# Tuning a nanobody against YafQ

The target was the bacterial mRNA interferase toxin YafQ.

Target sequence: MRTIEYSTRFKKDYKRESKGQYRKTLDADLEAVLSLLLSDTPLPTKYKDHILIGNWGNYRECHIKPDLLLIYQLPDENTLSLARLGSHSELFS

Starting nanobody, numbered sequentially along the chain: EVQLVESGGGLVQPGGSLTLSCAASGSTEGLIFMAWYRQAPGKKRELVAGIFKSGKTIYMDSVKGRFTISRDNAKNSVYLQMNSLRAEDTAVYYCAAFYWSKGIFYEYWGQGTLVTVSS

Predicted starting complex, target first:
Amino acid sequence: MRTIEYSTRFKKDYKRESKGQYRKTLDADLEAVLSLLLSDTPLPTKYKDHILIGNWGNYRECHIKPDLLLIYQLPDENTLSLARLGSHSELFS
Amino acid sequence: EVQLVESGGGLVQPGGSLTLSCAASGSTEGLIFMAWYRQAPGKKRELVAGIFKSGKTIYMDSVKGRFTISRDNAKNSVYLQMNSLRAEDTAVYYCAAFYWSKGIFYEYWGQGTLVTVSS
Repeated sequence: MRTIEYSTRFKKDYKRESKGQYRKTLDADLEAVLSLLLSDTPLPTKYKDHILIGNWGNYRECHIKPDLLLIYQLPDENTLSLARLGSHSELFS
Repeated sequence: EVQLVESGGGLVQPGGSLTLSCAASGSTEGLIFMAWYRQAPGKKRELVAGIFKSGKTIYMDSVKGRFTISRDNAKNSVYLQMNSLRAEDTAVYYCAAFYWSKGIFYEYWGQGTLVTVSS
């Protein structure tokens, strides 16, 4: 079971996405994925959850929507760290 | 602004029960998750149980089947029913609430209530 941490960039990302194309479903979608991550439940295949490499070493990415990504980290057994939220172009351009 | 006030802690014998209560003042609009955390001396604070806005609950493994979290939306309150208490459940229990409202993330913590499980 994990404590939630979040970055300043994640807060800004959330603010942007709460006004964007997914605004009506964003909170429910985040609730669904957070409930699994906080309880250490493996994410279902639809999330396409995977480890990132390169500059994002030790971070994970999952797909809340096909083009709405959550970048997060599990730095220890007690922590869920939320790093970024957004489209592929927003996060990797 | 939200204030969280915990109550219900105390001294109980092993195998006993307690109900912790957490009353939230203010609006629950934007509420994502309410939870009970606990911290024993010399240990990191750990999530014990949580309840999402949807009503979905999560529990740490060691308390599953013994503890039940619930929420009363009319009273803006969350409860932790603790049964079959063990010495290892001794800790200060904290209520926490997490909000995403108007593009801003908020977290609020209570002051804690002590639960002691001892003969």

All structures and binding effects described here were computed, not measured.

## CDR3 and CDR1 against the helices

The first change was W100M, at a CDR3 tryptophan that rested against YafQ's Y14, L30 and L34. Predicted affinity held steady, so the starting design remained the baseline. Methionine gave up the L34 contact but gained a backbone hydrogen bond to Y14, while the binder's K44 formed a salt bridge with the target's D76. Gains and losses may have cancelled out.

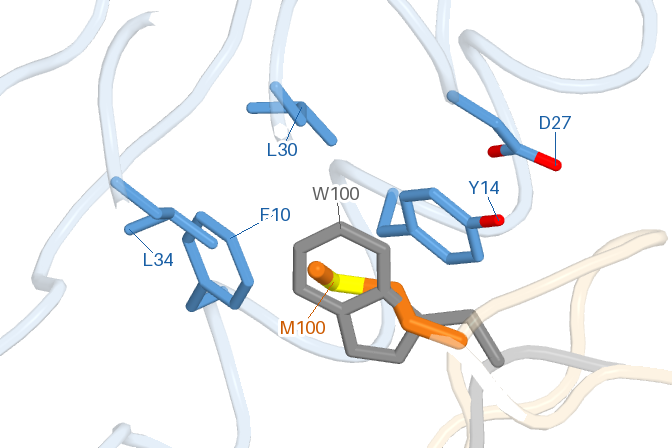
W100M beside YafQ's Y14, L30 and L34, with the old side chain in gray, the new one in orange and target residues in blue. Here and below, any dashes link polar atoms that lie close in one sampled model; only those that persist from model to model count as bonds in the text.

The next variant combined W100M with I32L and F33L in CDR1, where I32 had no stable contact and F33 leaned on the target's L38. The modelled complex seemed more tightly bound, and it became the baseline. L32 now lay against YafQ's E31, L33 only grazed L38, and M100 met Y14, D27 and L30. Since W100M alone had been neutral, the CDR1 changes probably mattered, though neither was tested separately.

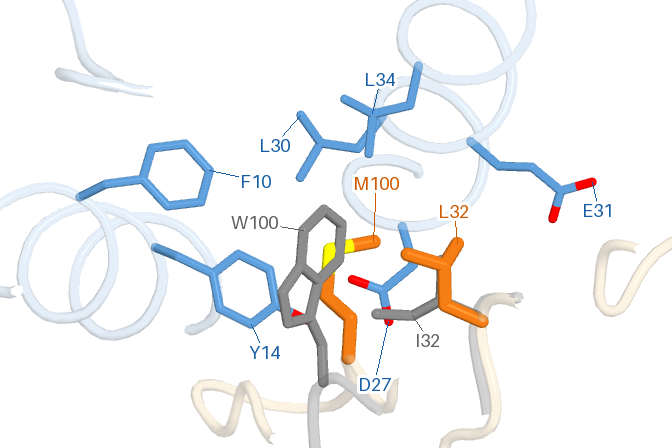
W100M and I32L with the target's Y14, D27, L30 and E31.

## CDR2 and the middle of CDR3

Y59W enlarged a CDR2 residue that just brushed the target's M1. It kept predicted affinity at baseline and was not adopted. Tryptophan made the same faint contact, so its extra bulk apparently went unused.

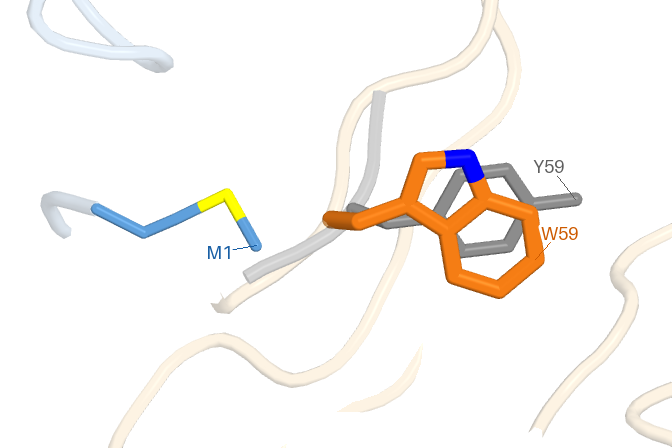
Y59W near the target's M1.

K102S shortened a CDR3 lysine in glancing contact with YafQ's Y14, S18 and D27. The computed interaction was neither stronger nor weaker, and lysine stayed. Serine skimmed only S18, suggesting that the lysine's charge had contributed little.

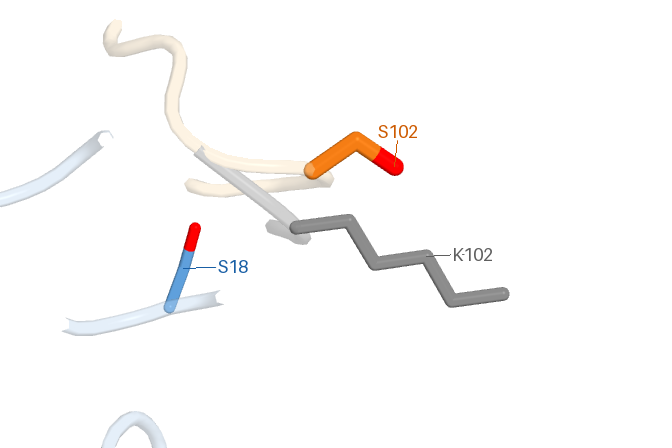
K102S near the target's S18.

K102T replaced the same loosely engaged lysine with threonine. Predicted affinity was retained, and the baseline stood. Threonine lightly touched the target's Y14 and S18, again consistent with a peripheral position.

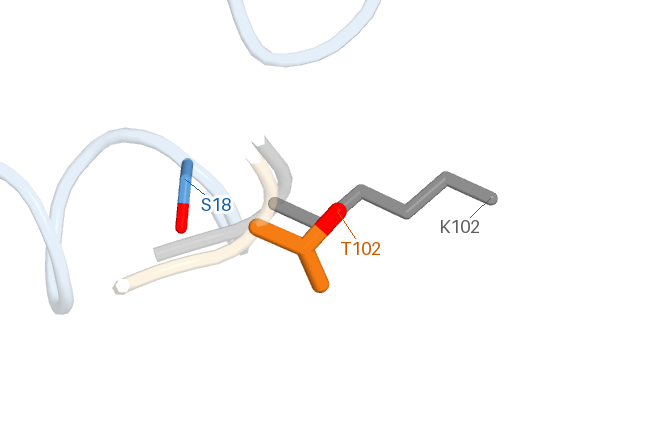
K102T beside the target's S18.

K53L, S54R and S101T came together. K53 had grazed the target's E31, S54 had hydrogen-bonded to it, and S101 had made a backbone hydrogen bond to the target's Y14. Predicted affinity fell, and the trio was dropped. R54 formed a salt bridge with E31, while the other two positions kept their contacts. Arginine may have been an awkward fit where serine sufficed, but no single change can be blamed.

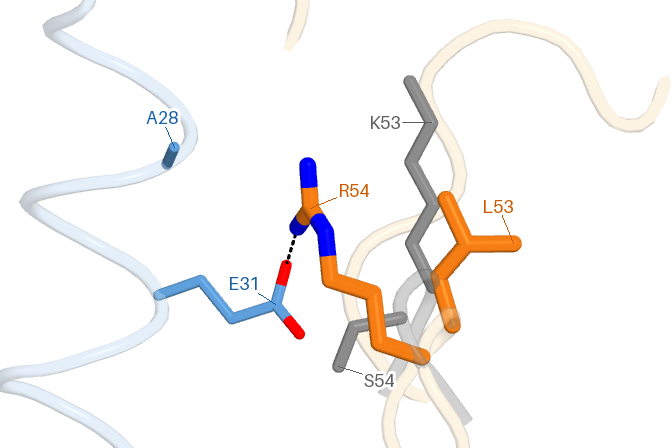
S54R and K53L with YafQ's A28 and E31.

## CDR3 along the target's Y6, Y14 and S18

Another variant paired M34S, at a position without a stable target contact, with F105V, whose original ring sat against YafQ's Y6, F10 and Y14. The complex seemed more tightly bound in the prediction, and both changes were kept. Valine held on to Y6 and Y14, and the binder's M100 traded the target's L30 for Y6. A smaller side chain may have let the loop settle, although M34S could also have acted indirectly.

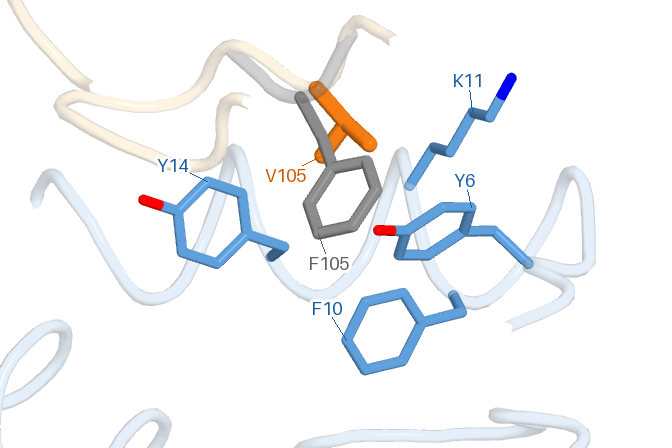
F105V among the target's Y6, F10, K11 and Y14.

G103R replaced a glycine that made a backbone hydrogen bond to the target's S18. It lowered predicted affinity and was discarded. That bond vanished, as did the one from the binder's S101 to YafQ's Y14. Arginine ended up brushing the target's K15, where neighboring positive charges plausibly added to the cost of disturbing the loop.

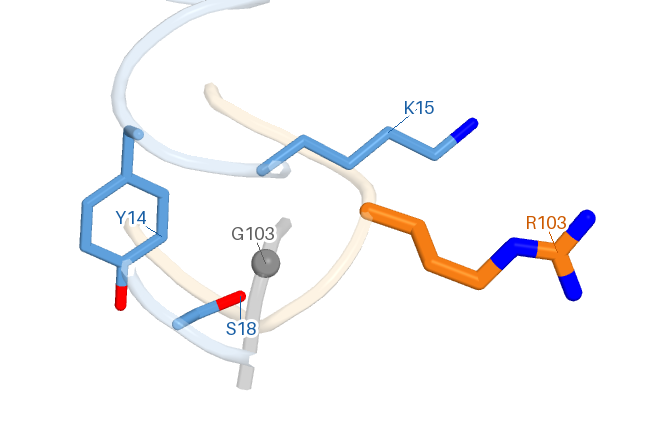
G103R with the target's Y14, K15 and S18.

Y106A removed a CDR3 ring that had no lasting contact with YafQ. The modelled interaction became stronger, and alanine joined the baseline. It made no stable contact either, so the contacts do not explain the gain.

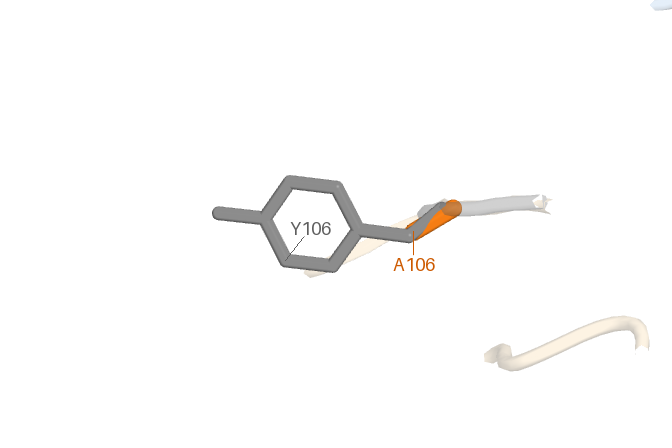
Y106A, with no target residue close enough to be drawn.

## Around the target's N-terminal strand

I58V trimmed a CDR2 isoleucine nestled against the target's M1, L38 and S39. Predicted affinity diminished, so isoleucine stayed. Valine kept only S39. With one carbon fewer, it seemingly could not reach the two hydrophobic partners.

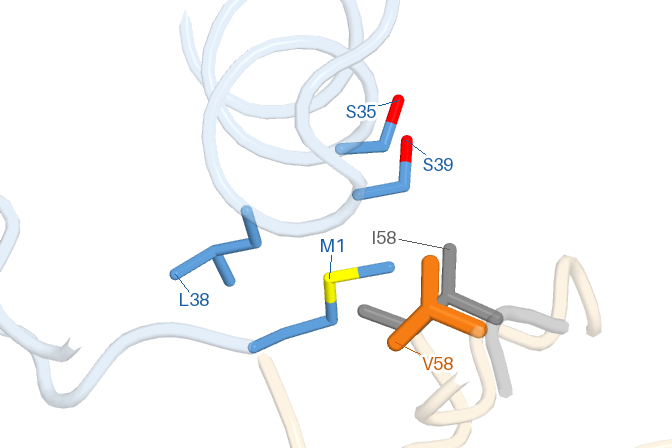
I58V with YafQ's M1, L38 and S39.

E107T changed a CDR3 glutamate that only skimmed the target's I4 and Y6. Predicted affinity rose, and the change was carried forward. Threonine hydrogen-bonded to Y6 through both backbone and side chain, though the binder's M100 lost its packing there. Threonine favors extended backbones, which may have helped it line up with this strand.

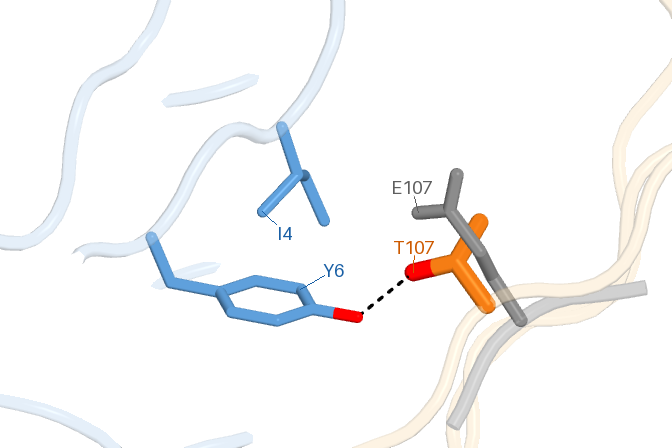
E107T beside the target's I4 and Y6.

F98L swapped out a CDR3 ring that rested on YafQ's I4. The computed complex seemed more tightly bound, making this the new baseline. Leucine reached both I4 and Y6, perhaps because a branched side chain fitted the strand better than a flat ring. Elsewhere, the binder's M60 met the target's M1 and S54 regained a backbone hydrogen bond to the target's E31, while S101 lost a hydrogen bond to the target's D27.

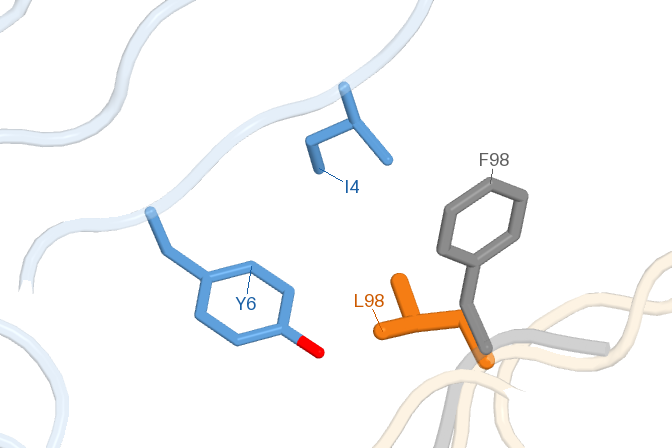
F98L with the target's I4 and Y6.

Y59V shrank the tyrosine that brushed YafQ's M1. It left predicted affinity at baseline and was not kept. Valine was just as marginal a contact, and the binder's L98 slipped off the target's I4. With larger and smaller replacements both neutral, position 59 appeared to matter little.

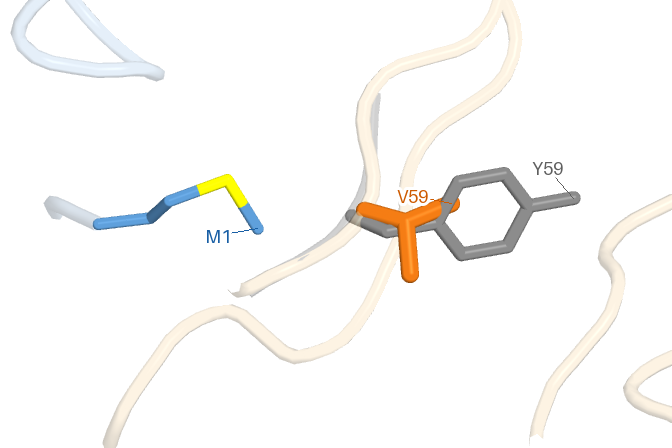
Y59V near the target's M1.

## The loops facing the helices

F52L, G103D and A106S were made together. F52 had covered the target's E31, L34 and S35, G103 had bonded to its S18, and A106 had grazed its Y6. The predicted interaction was far weaker, and the variant was rejected.

L52 no longer reached L34, D103 exchanged the S18 bond for a faint contact with YafQ's K15, and S106 still grazed Y6. The binder's L32, L98 and S101 also lost contacts, although K53 gained a salt bridge to the target's D27 and K102 met its K19. Losing the aromatic cover over the helix is a plausible cause, but F52L was never tested alone.

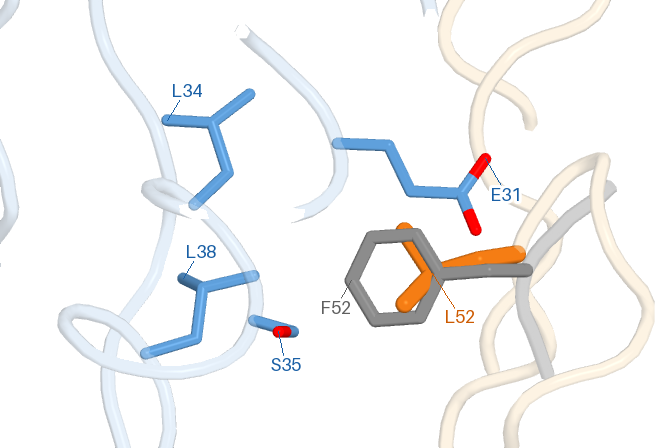
F52L against YafQ's E31, L34, S35 and L38.

G103D, again replacing the glycine bonded to YafQ's S18, was then paired with K56I, at a lysine that lay against and hydrogen-bonded to the target's S35. Predicted affinity was retained, and the baseline did not move. I56 only skimmed the target's E31 and S35, and D103 its K15. The binder's K44, L98 and S101 lost contacts, perhaps offset by new ones from L32 and K53 to YafQ's D27 and from L47 to its L38.

Aspartate was therefore tolerable at 103 in this setting, possibly because its charge suited K15 better than arginine's had. That shifted suspicion for the preceding large loss toward F52L, without clearing A106S.

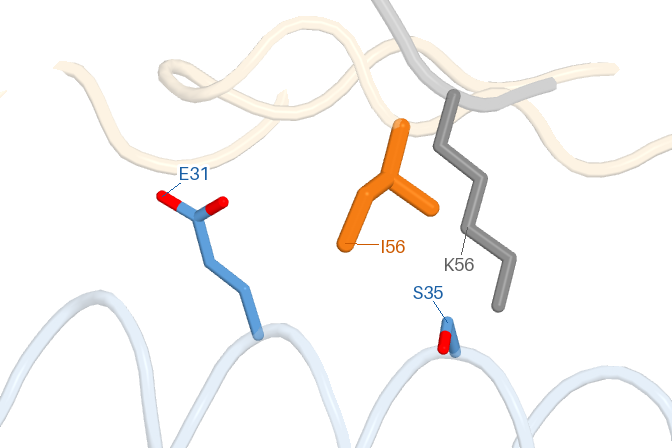
K56I beside the target's E31 and S35.

L32N put a polar residue in place of the CDR1 leucine lying against YafQ's E31. Predicted affinity fell, and leucine stayed. Asparagine made only light contact with the target's D27 and E31. The binder's S54 lost its backbone bond to E31, and L98 and M100 came away from the target's I4 and F10. Leucine had probably supplied useful nonpolar packing against the carbon stem of the glutamate.

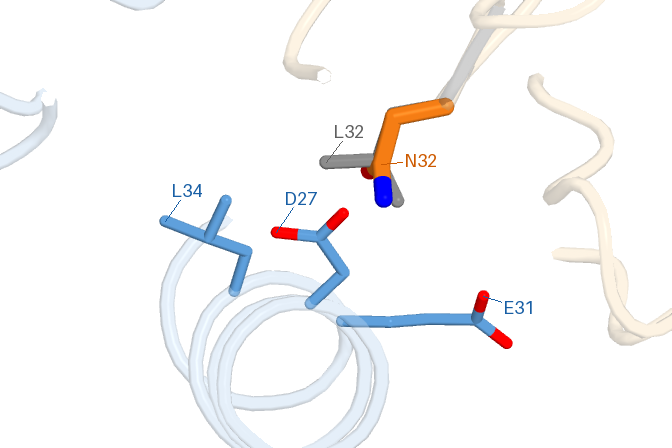
L32N with the target's D27, E31 and L34.

## The interface as a whole

The best design was the one completed by F98L, carrying I32L, F33L, M34S, F98L, W100M, F105V, Y106A and E107T. It was predicted to bind far better than the starting nanobody, with a confidently modelled interface.

Final sequence: EVQLVESGGGLVQPGGSLTLSCAASGSTEGLLLSAWYRQAPGKKRELVAGIFKSGKTIYMDSVKGRFTISRDNAKNSVYLQMNSLRAEDTAVYYCAALYMSKGIVATYWGQGTLVTVSS

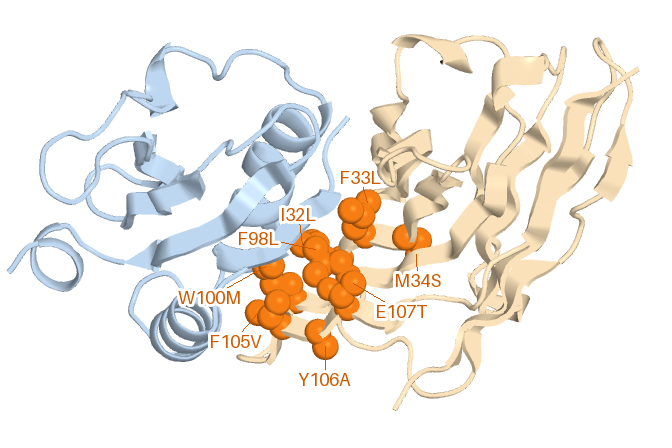
The final complex, with YafQ in pale blue, the nanobody in pale orange and side chains that differ from the start as orange spheres.

Along YafQ's N-terminal strand, the predictions favored compact binder side chains: leucine at 98 against the target's I4 and Y6, and threonine at 107 hydrogen-bonding to Y6. Nearby, the binder's M100 and V105 made nonpolar contact with the target's Y14, while S101 and G103 made backbone hydrogen bonds to its Y14 and S18. Alanine was preferred to tyrosine at 106, for reasons unknown.

On the target helix carrying E31 to L38, the predictions favored hydrophobic side chains with enough reach: leucine at binder position 32, isoleucine at 58 and probably phenylalanine at 52. The binder's S54 and K56 added hydrogen bonds to the target's E31 and S35, while positions 59 and 102 tolerated the replacements tried.

The predictions argued against shortening the binder's I58, placing polar asparagine at 32, or putting arginine at 103 beside the target's K15. F52L and S54R also warrant caution, though each was seen only alongside other changes.